# Nanobody design against DUF498 from Desulfonema limicola

The target is DUF498 from Desulfonema limicola, possibly a single domain of the protein.

Target sequence: MKSPIIEAIQWGSMKLEGYPSGRDFMIYPGGAKSWDWNESNTSHEKGIQPKDIQFLIDKGAVNIVLATGMNSRLKVSDAAIEFLEKTGIEYCILSTEDAVKEYNRLASTIPVGGLFHTTC

Starting nanobody (VHH), numbered sequentially along the chain: QVQLVESGGGLVQAGGSLRLSCAASGSISDIILMGWYRQAPGKQRELVAAILGSGRIIYADSVKGRFTISRDNAKNTVYLQMNSLKPGDTAVYYCNLPILTPGPNRRYWGQGTQVTVSS

Predicted starting complex, target first:
């Protein structure tokens, strides 16, 4: 299963190989979908939650890229960090521009998953 | 660049105690956690204990109540106090100090310190 390549990024928009442009994406081996923060109770204050990371792992990701926004305003919750550490999966937490670069590098060689936020 | 030096391992009888130290040197910023991991022969490396950037402390279930992680920010040092040691705690213990840096060197591992618990 191939992880889709990110073709372009700008404030408020990301273009993936084979998908319409969007603001927030979950990207995983074999696909991508719009990232709905309400399904996991994600917010800038509460941060990225374990449920969304578990989804990427369930899709076959062996490495996780968490994008914190163009200005790094999206936190990773303590629960998500604990989940990542106890699972033992390799992960990185980067601003969205840096996260795109690292994601595409990994996607060329391994099943990588990511959560991407293209505004704050 | 960050360098990690673990110390404090050794041979101890079951029920005994050891205190591990991990001294970090170099440039350390944007730390998301500081922690201890262990790897027994034939097993994958596993989390033992960590202090998150928020100050929250997490422990593996197998060590909860027996091990205590702490840090001395003035010395850039993280400690693991290990009490009531069991033969199943035998492993090489590693400290880890992940750094939020793009590219392949996102986590730094020390060489580890051997802990052997005899029955």
């Amino acid at each position: 299963m191939k992880s889709p390549i990110i073709e372009a990024i700008q404030w408020g928009s990301m273009k993936l190989e084979g998908y319409p442009s969007g603001r927030d994406f979950m990207i995983y081996p074999g696909g991508a979908k719009s990232w709905d923060w309400n399904e996991s109770n994600t917010s800038h204050e509460k941060g990225i939650q374990p449920k969304d990371i578990q989804f990427l792992i369930d899709k076959g990701a062996v490495n996780i890229v968490l994008a914190t926004g163009m200005n790094s305003r999206l936190k990773v919750s303590d629960a998500a960090i604990e989940f990542l550490e106890k699972t033992g999966i390799e992960y990185c937490i980067l601003s969205t521009e840096d996260a795109v670069k690292e994601y595409n590098r990994l996607a060329s060689t391994i099943p990588v998953g990511g959560l991407f936020h293209t505004t704050c | 660049q960050v360098q990690l030096v673990e110390s404090g391992g050794g041979l101890v009888q079951a029920g005994g105690s050891l205190r591990l130290s991990c001294a970090a040197s170099g440039s350390i910023s944007d730390i998301i956690l500081m922690g201890w991991y262990r790897q027994a022969p034939g097993k994958q490396r596993e989390l033992v204990a960590a202090i998150l950037g928020s100050g929250r402390i997490i422990y593996a279930d197998s060590v909860k109540g027996r091990f205590t992680i702490s840090r001395d920010n003035a010395k850039n040092t993280v400690y693991l106090q290990m009490n009531s040691l069991k033969p199943g705690d035998t492993a090489v213990y590693y400290c880890n100090l992940p750094i939020l840096t793009p590219g392949p060197n996102r986590r730094y591992w020390g060489q580890g310190t051997q802990v052997t618990v005899s029955s």

All structures and changes in binding described here are computed predictions, not measurements.

## 1. L to T at position 33

Substituting T for L at position 33, in the binder's CDR1, makes the design rank far worse. L33 rests against the target's E85, on a helix, whereas the variant cannot be placed on the target with confidence. Threonine is shorter and more polar, and it probably cannot cover the carbon stem of the glutamate as leucine does. The starting design stays.

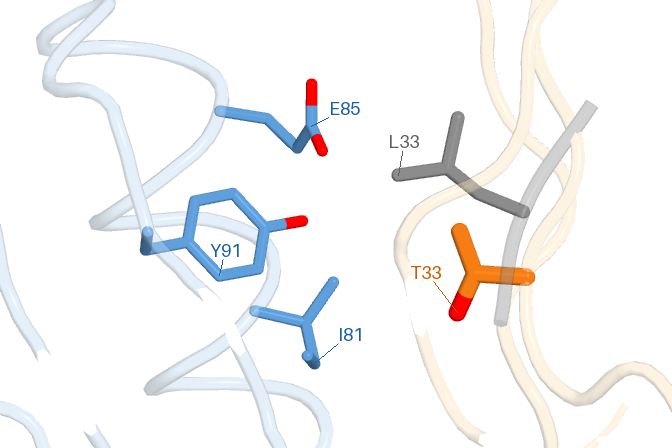
L to T at position 33 near the target's I81, E85 and Y91, with the old side chain gray, the new one orange and target residues blue. Dashes in these pictures mark polar contacts in a single prediction; the text counts only contacts that most of the models share.

## 2. I to D at position 58

With I to D at position 58, in CDR2, the variant ranks far worse than the start. The binder's I58 lies against the target's E82, and no reliable binding pose emerges once it is replaced. Aspartate likely costs twice, removing a fitted nonpolar surface and putting a negative charge beside a glutamate. I58 is kept.

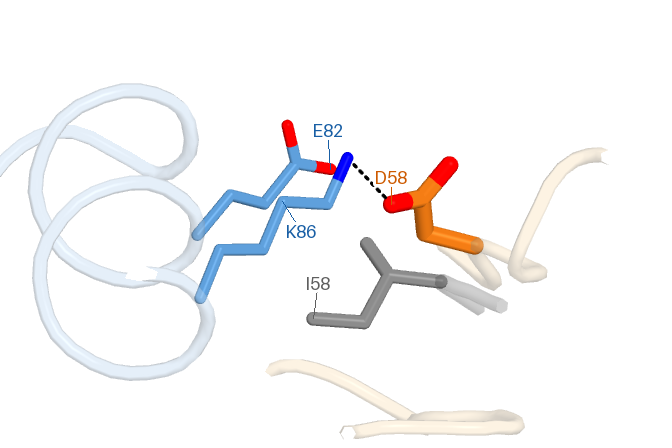
I to D at position 58, shown with the target's E82 and K86.

## 3. L to P at position 100

The substitution L to P at position 100, in CDR3, ranks better. The binder's L100 sits against I93 on a target strand, while proline only grazes I93 and L94, so more contact does not explain the gain. Proline restricts the backbone and may hold the loop in a shape that suits this strand. This variant becomes the best design so far.

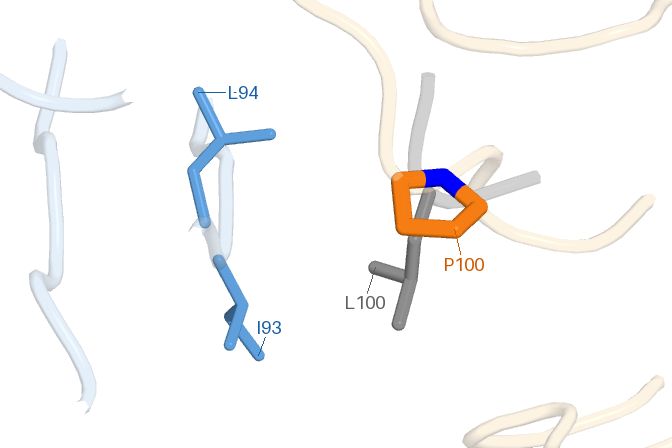
L to P at position 100 beside the target's I93 and L94.

## 4. L to N at position 33

L to N at position 33 ranks worse than the best design so far. Unlike leucine on the target's E85, asparagine finds no lasting contact. The binder also shifts on the target, and its R106 stops leaning on the target's C92. Asparagine is close to leucine in size, so its polar amide seems a poor replacement for leucine's nonpolar tip. L33 stays.

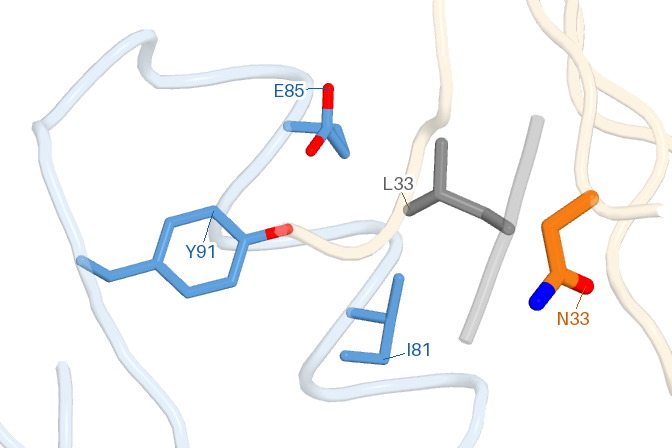
L to N at position 33, with the target's I81, E85 and Y91.

## 5. I to E at position 32

Changing I to E at position 32, in CDR1, gives a variant that ranks worse. In the best design so far, the binder's I32 nestles against the target's I81 and I93, one on a helix and one on a strand. Glutamate holds on to neither, probably because a charged group is better off in water than against two isoleucines. The substitution is dropped.

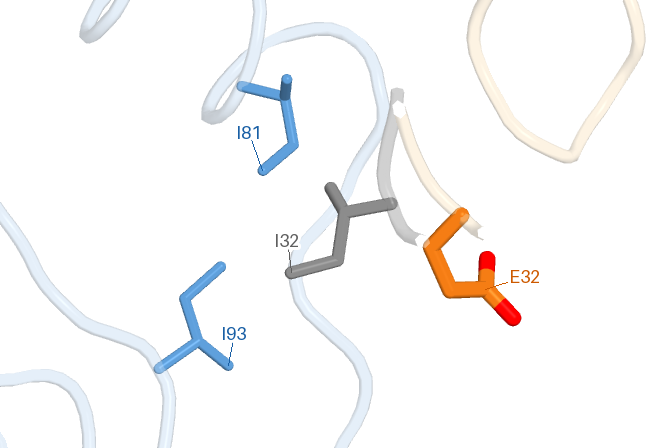
I to E at position 32 next to the target's I81 and I93.

## 6. L to F at position 33

The variant with L to F at position 33 ranks far worse. The contact between the binder's L33 and the target's E85 gives way to a complex with no dependable pose. Phenylalanine is hydrophobic too, so that property alone is not enough, and its large, rigid ring may not fit the space. Leucine is retained.

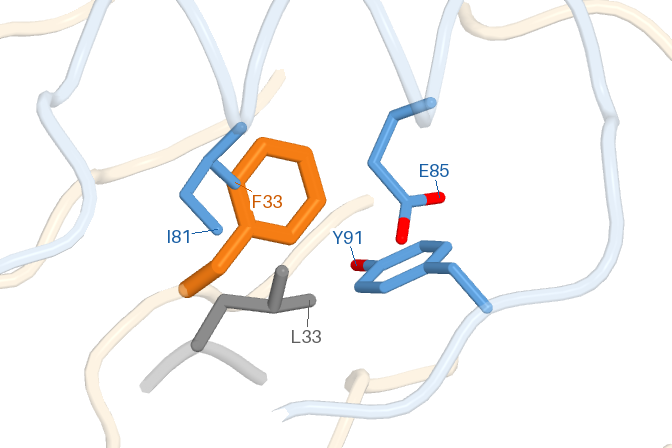
L to F at position 33 alongside the target's I81, E85 and Y91.

## 7. P to G at position 102

P to G at position 102, in CDR3, ranks worse. The binder's P102 rests on the target's L94, but glycine makes no persistent contact, and the binder's R106 comes away from the target's C92. Glycine removes the ring's nonpolar surface and frees the backbone, and either could loosen the loop's hold on the strand. P102 stays.

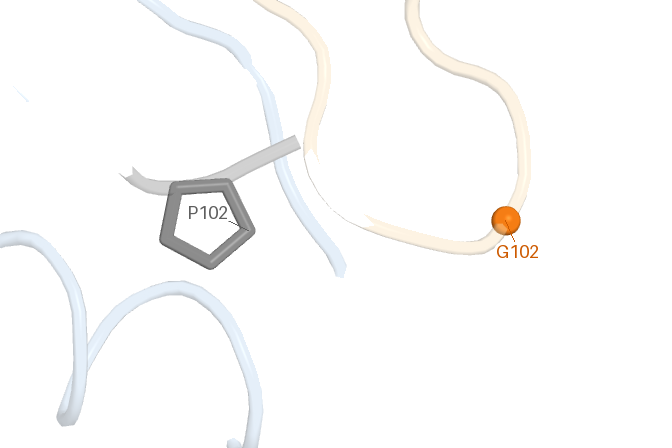
P to G at position 102, with the old binder laid onto the new pose and no target residue close enough to draw.

## 8. G to Y at position 103

Replacing G with Y at position 103, in CDR3, ranks worse as well. The backbone of the binder's G103 forms a hydrogen bond to the target's E102. Tyrosine loses this bond without gaining a stable contact, and the binder's R106 again leaves the target's C92. The bond may need a backbone bend that glycine adopts more easily than tyrosine. Glycine is kept.

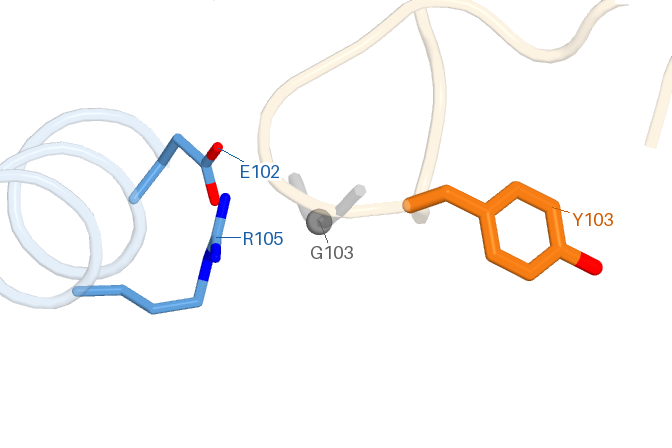
G to Y at position 103 near the target's E102 and R105.

## 9. L to P at position 52

After L to P at position 52, in CDR2, the design ranks far worse. The binder's L52 lies across the target's helical D78 and I81, and with proline the binding pose is uncertain. The likely cause is the loss of leucine's nonpolar reach, perhaps compounded by proline distorting the start of the loop. The best design so far is unchanged.

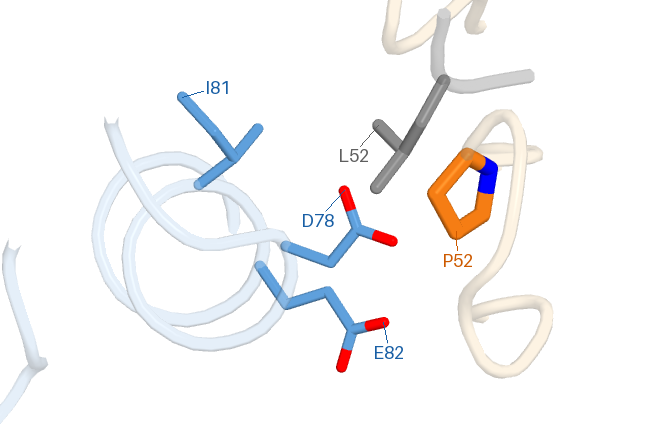
L to P at position 52, shown with the target's D78, I81 and E82.

## 10. L to M at position 33

L to M at position 33 yields a variant that ranks worse. Methionine lies against the target's E85 just as leucine does, although the binder's R106 loses its contact with the target's C92. Its flexible, unbranched chain may fill the site less snugly. Together with the T, N and F variants, this suggests that the position needs leucine's shape as well as its hydrophobicity. L33 remains.

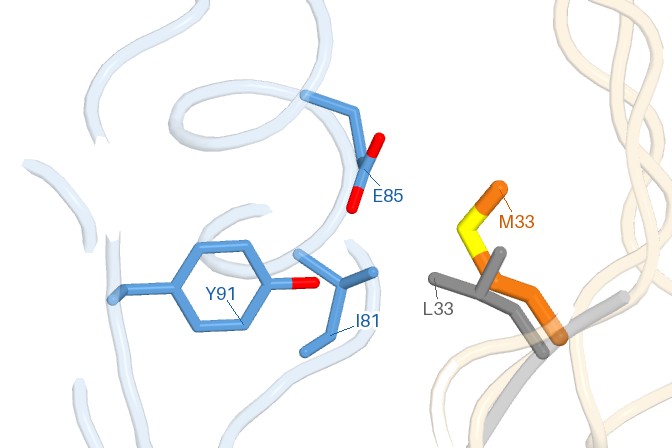
L to M at position 33 beside the target's I81, E85 and Y91.

## 11. T to S at position 101

The substitution T to S at position 101, in CDR3, ranks far worse. The binder's T101 only brushes the target's L94, and serine brushes both I93 and L94, while the binder's P98 gains a contact with the target's Y91. These contacts do not account for so large a drop. Threonine's extra methyl group may help set the shape of the loop. T101 is kept.

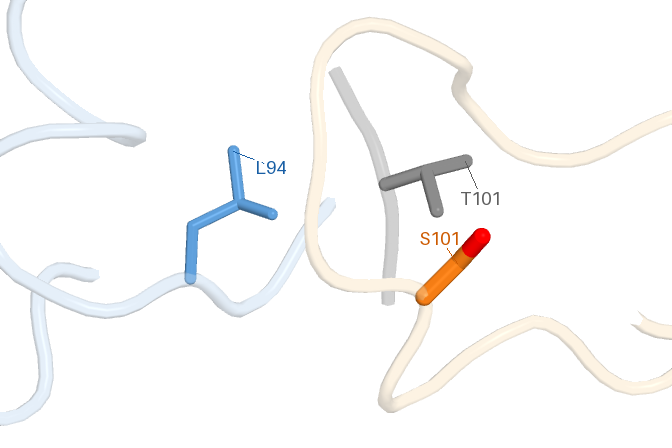
T to S at position 101, with the target's L94.

## 12. I to R at position 99

With I to R at position 99, in CDR3, the design ranks better. Neither side chain stays in contact with the target, so the effect appears indirect. The binder's P100 gains a backbone-to-backbone hydrogen bond with the target's I93, its Y59 gains a backbone hydrogen bond to the target's K86, and its I32 settles against the target's Y91. In exchange, the binder's Y37 and R106 no longer press against the target's E85 and C92, respectively.

Arginine may favor a loop arrangement that seats the binder more closely, and its positive charge could suit this acidic face. The variant, carrying R99 and P100, is now the best design so far.

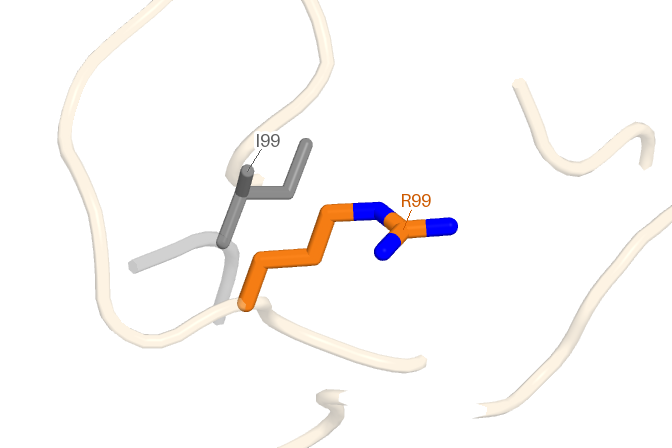
I to R at position 99, with no target residue close enough to draw.

## 13. L to S at position 52

L to S at position 52 ranks far worse than the best design so far. The binder's L52 rests on the target's D78, and the serine variant has no trustworthy pose. Serine lacks proline's backbone constraint yet fares similarly, which points to the missing leucine side chain as the shared problem. L52 stays.

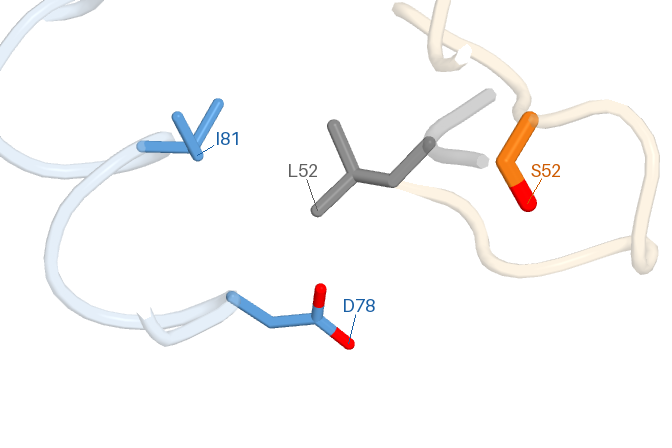
L to S at position 52 near the target's D78 and I81, with the variant laid onto the earlier design's pose.

## 14. S to Y at position 54

Changing S to Y at position 54, in CDR2, makes the design rank far worse. The binder's S54 forms a hydrogen bond to the target's D78, whereas tyrosine keeps no contact there. The backbone hydrogen bond from the binder's Y59 to the target's K86 also disappears. Tyrosine has a hydroxyl too, but probably holds it too far out to meet the aspartate. Serine is retained.

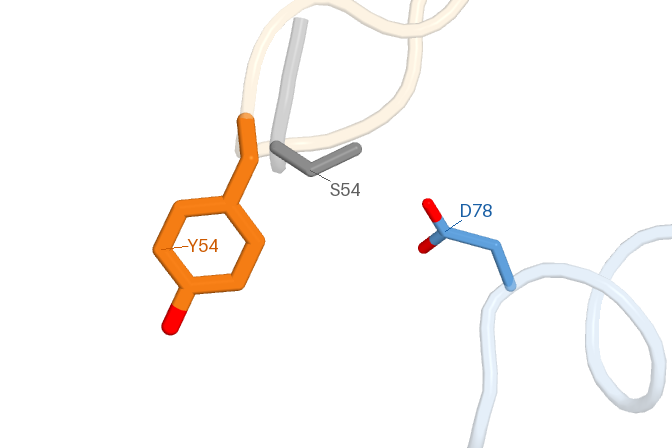
S to Y at position 54 next to the target's D78.

## 15. R to A at position 56

The variant with R to A at position 56, in CDR2, ranks about the same. The binder's R56 leans on the target's D78 and forms a salt bridge with its E82, while alanine only skims D78. The bridge seems to add little to predicted binding, perhaps because water competes for both charges. With no gain, R56 is carried forward.

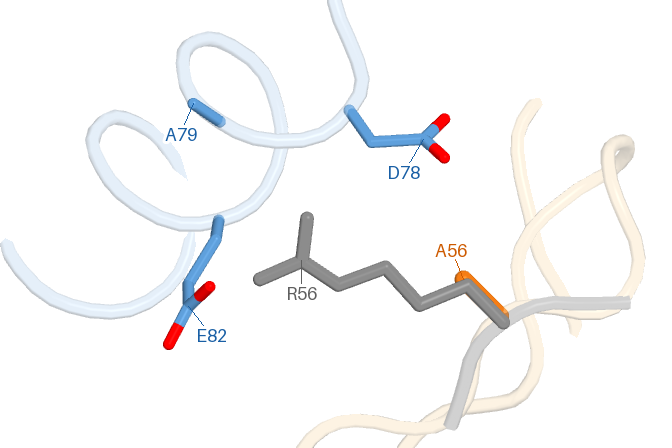
R to A at position 56, shown with the target's D78, A79 and E82.

## 16. I to L at position 58

I to L at position 58 ranks worse. Both side chains sit against the target's E82, so the contacts do not explain the difference. Isoleucine branches closer to the backbone, which may give a better fit or steady the binder's strand. The drop is milder than with aspartate, consistent with a nonpolar site that is also sensitive to shape. I58 stays.

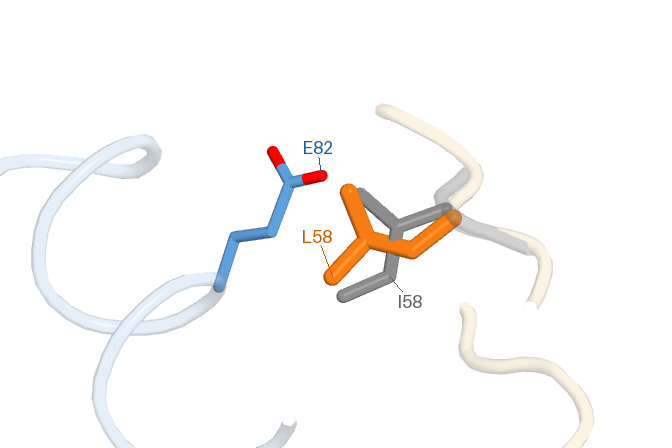
I to L at position 58 beside the target's E82.

## 17. P to R at position 102

Substituting R for P at position 102 ranks worse. In the best design so far, the binder's P102 fits against the target's C92, L94 and E102, whereas arginine makes only glancing contact with the target's L94 and D98. Two hydrogen bonds to the target's backbone also go, from the binder's P100 to I93 and from its R106 to Y91. As with glycine, losing the compact, rigid ring seems to unsettle the loop. Proline is kept.

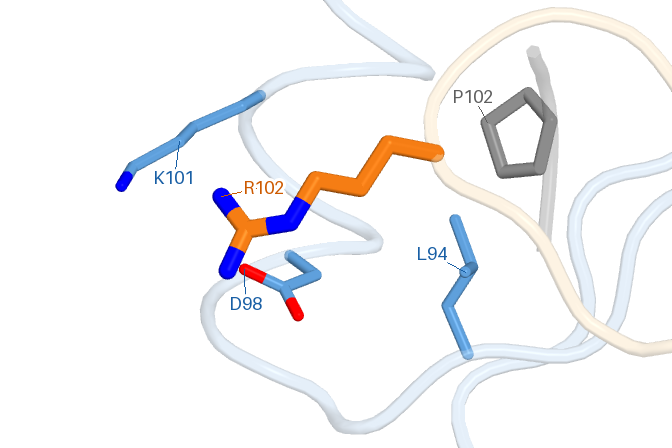
P to R at position 102 near the target's L94, D98 and K101, with the old binder laid onto the new pose.

## The best design overall

Variant 12 is the best overall, combining L to P at position 100 with I to R at position 99. It ranks far better than the start, and its interface is predicted with confidence.

Final sequence: QVQLVESGGGLVQAGGSLRLSCAASGSISDIILMGWYRQAPGKQRELVAAILGSGRIIYADSVKGRFTISRDNAKNTVYLQMNSLKPGDTAVYYCNLPRPTPGPNRRYWGQGTQVTVSS

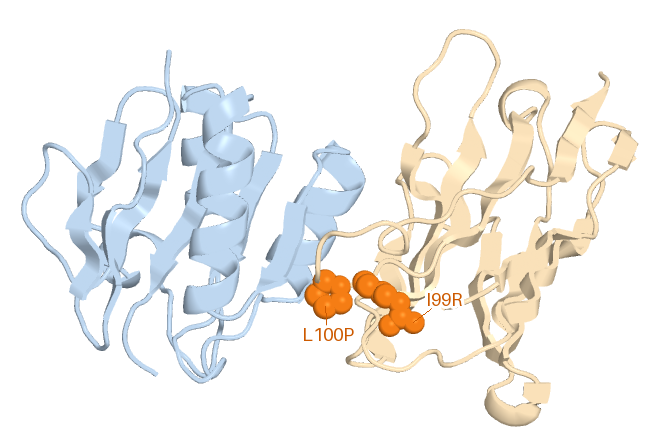
The whole final complex, with the target pale blue, the binder pale orange and the side chains that differ from the start as orange spheres.

## What this target wants from a binder

Along the target's acidic helix, the predictions favor well-fitted aliphatic side chains: the binder's L52 on D78, I58 on E82 and L33 on E85, with I32 covering the target's I81 and Y91. They also favor a small hydrogen-bond donor at binder position 54, facing the target's D78. The salt bridge from the binder's R56 appears dispensable. The binder's Y37 and R107 form a hydrogen bond and a salt bridge with the target's E85, but neither position is varied.

Along the target's strand from Y91 to L94, the predictions favor a CDR3 with R99, P100, T101, P102 and G103. This loop appears to work through its shape, combining nonpolar contact with hydrogen bonds from the binder's P100 and R106 to the target's backbone.

The predictions argue against acidic residues at binder positions 32 and 58, aromatic rings at 33, 54 and 103, shorter side chains at 33 and 52, and replacing P102. Even conservative substitutions at 33, 58 and 101 rank worse, so exact shape seems to matter as well as chemical class.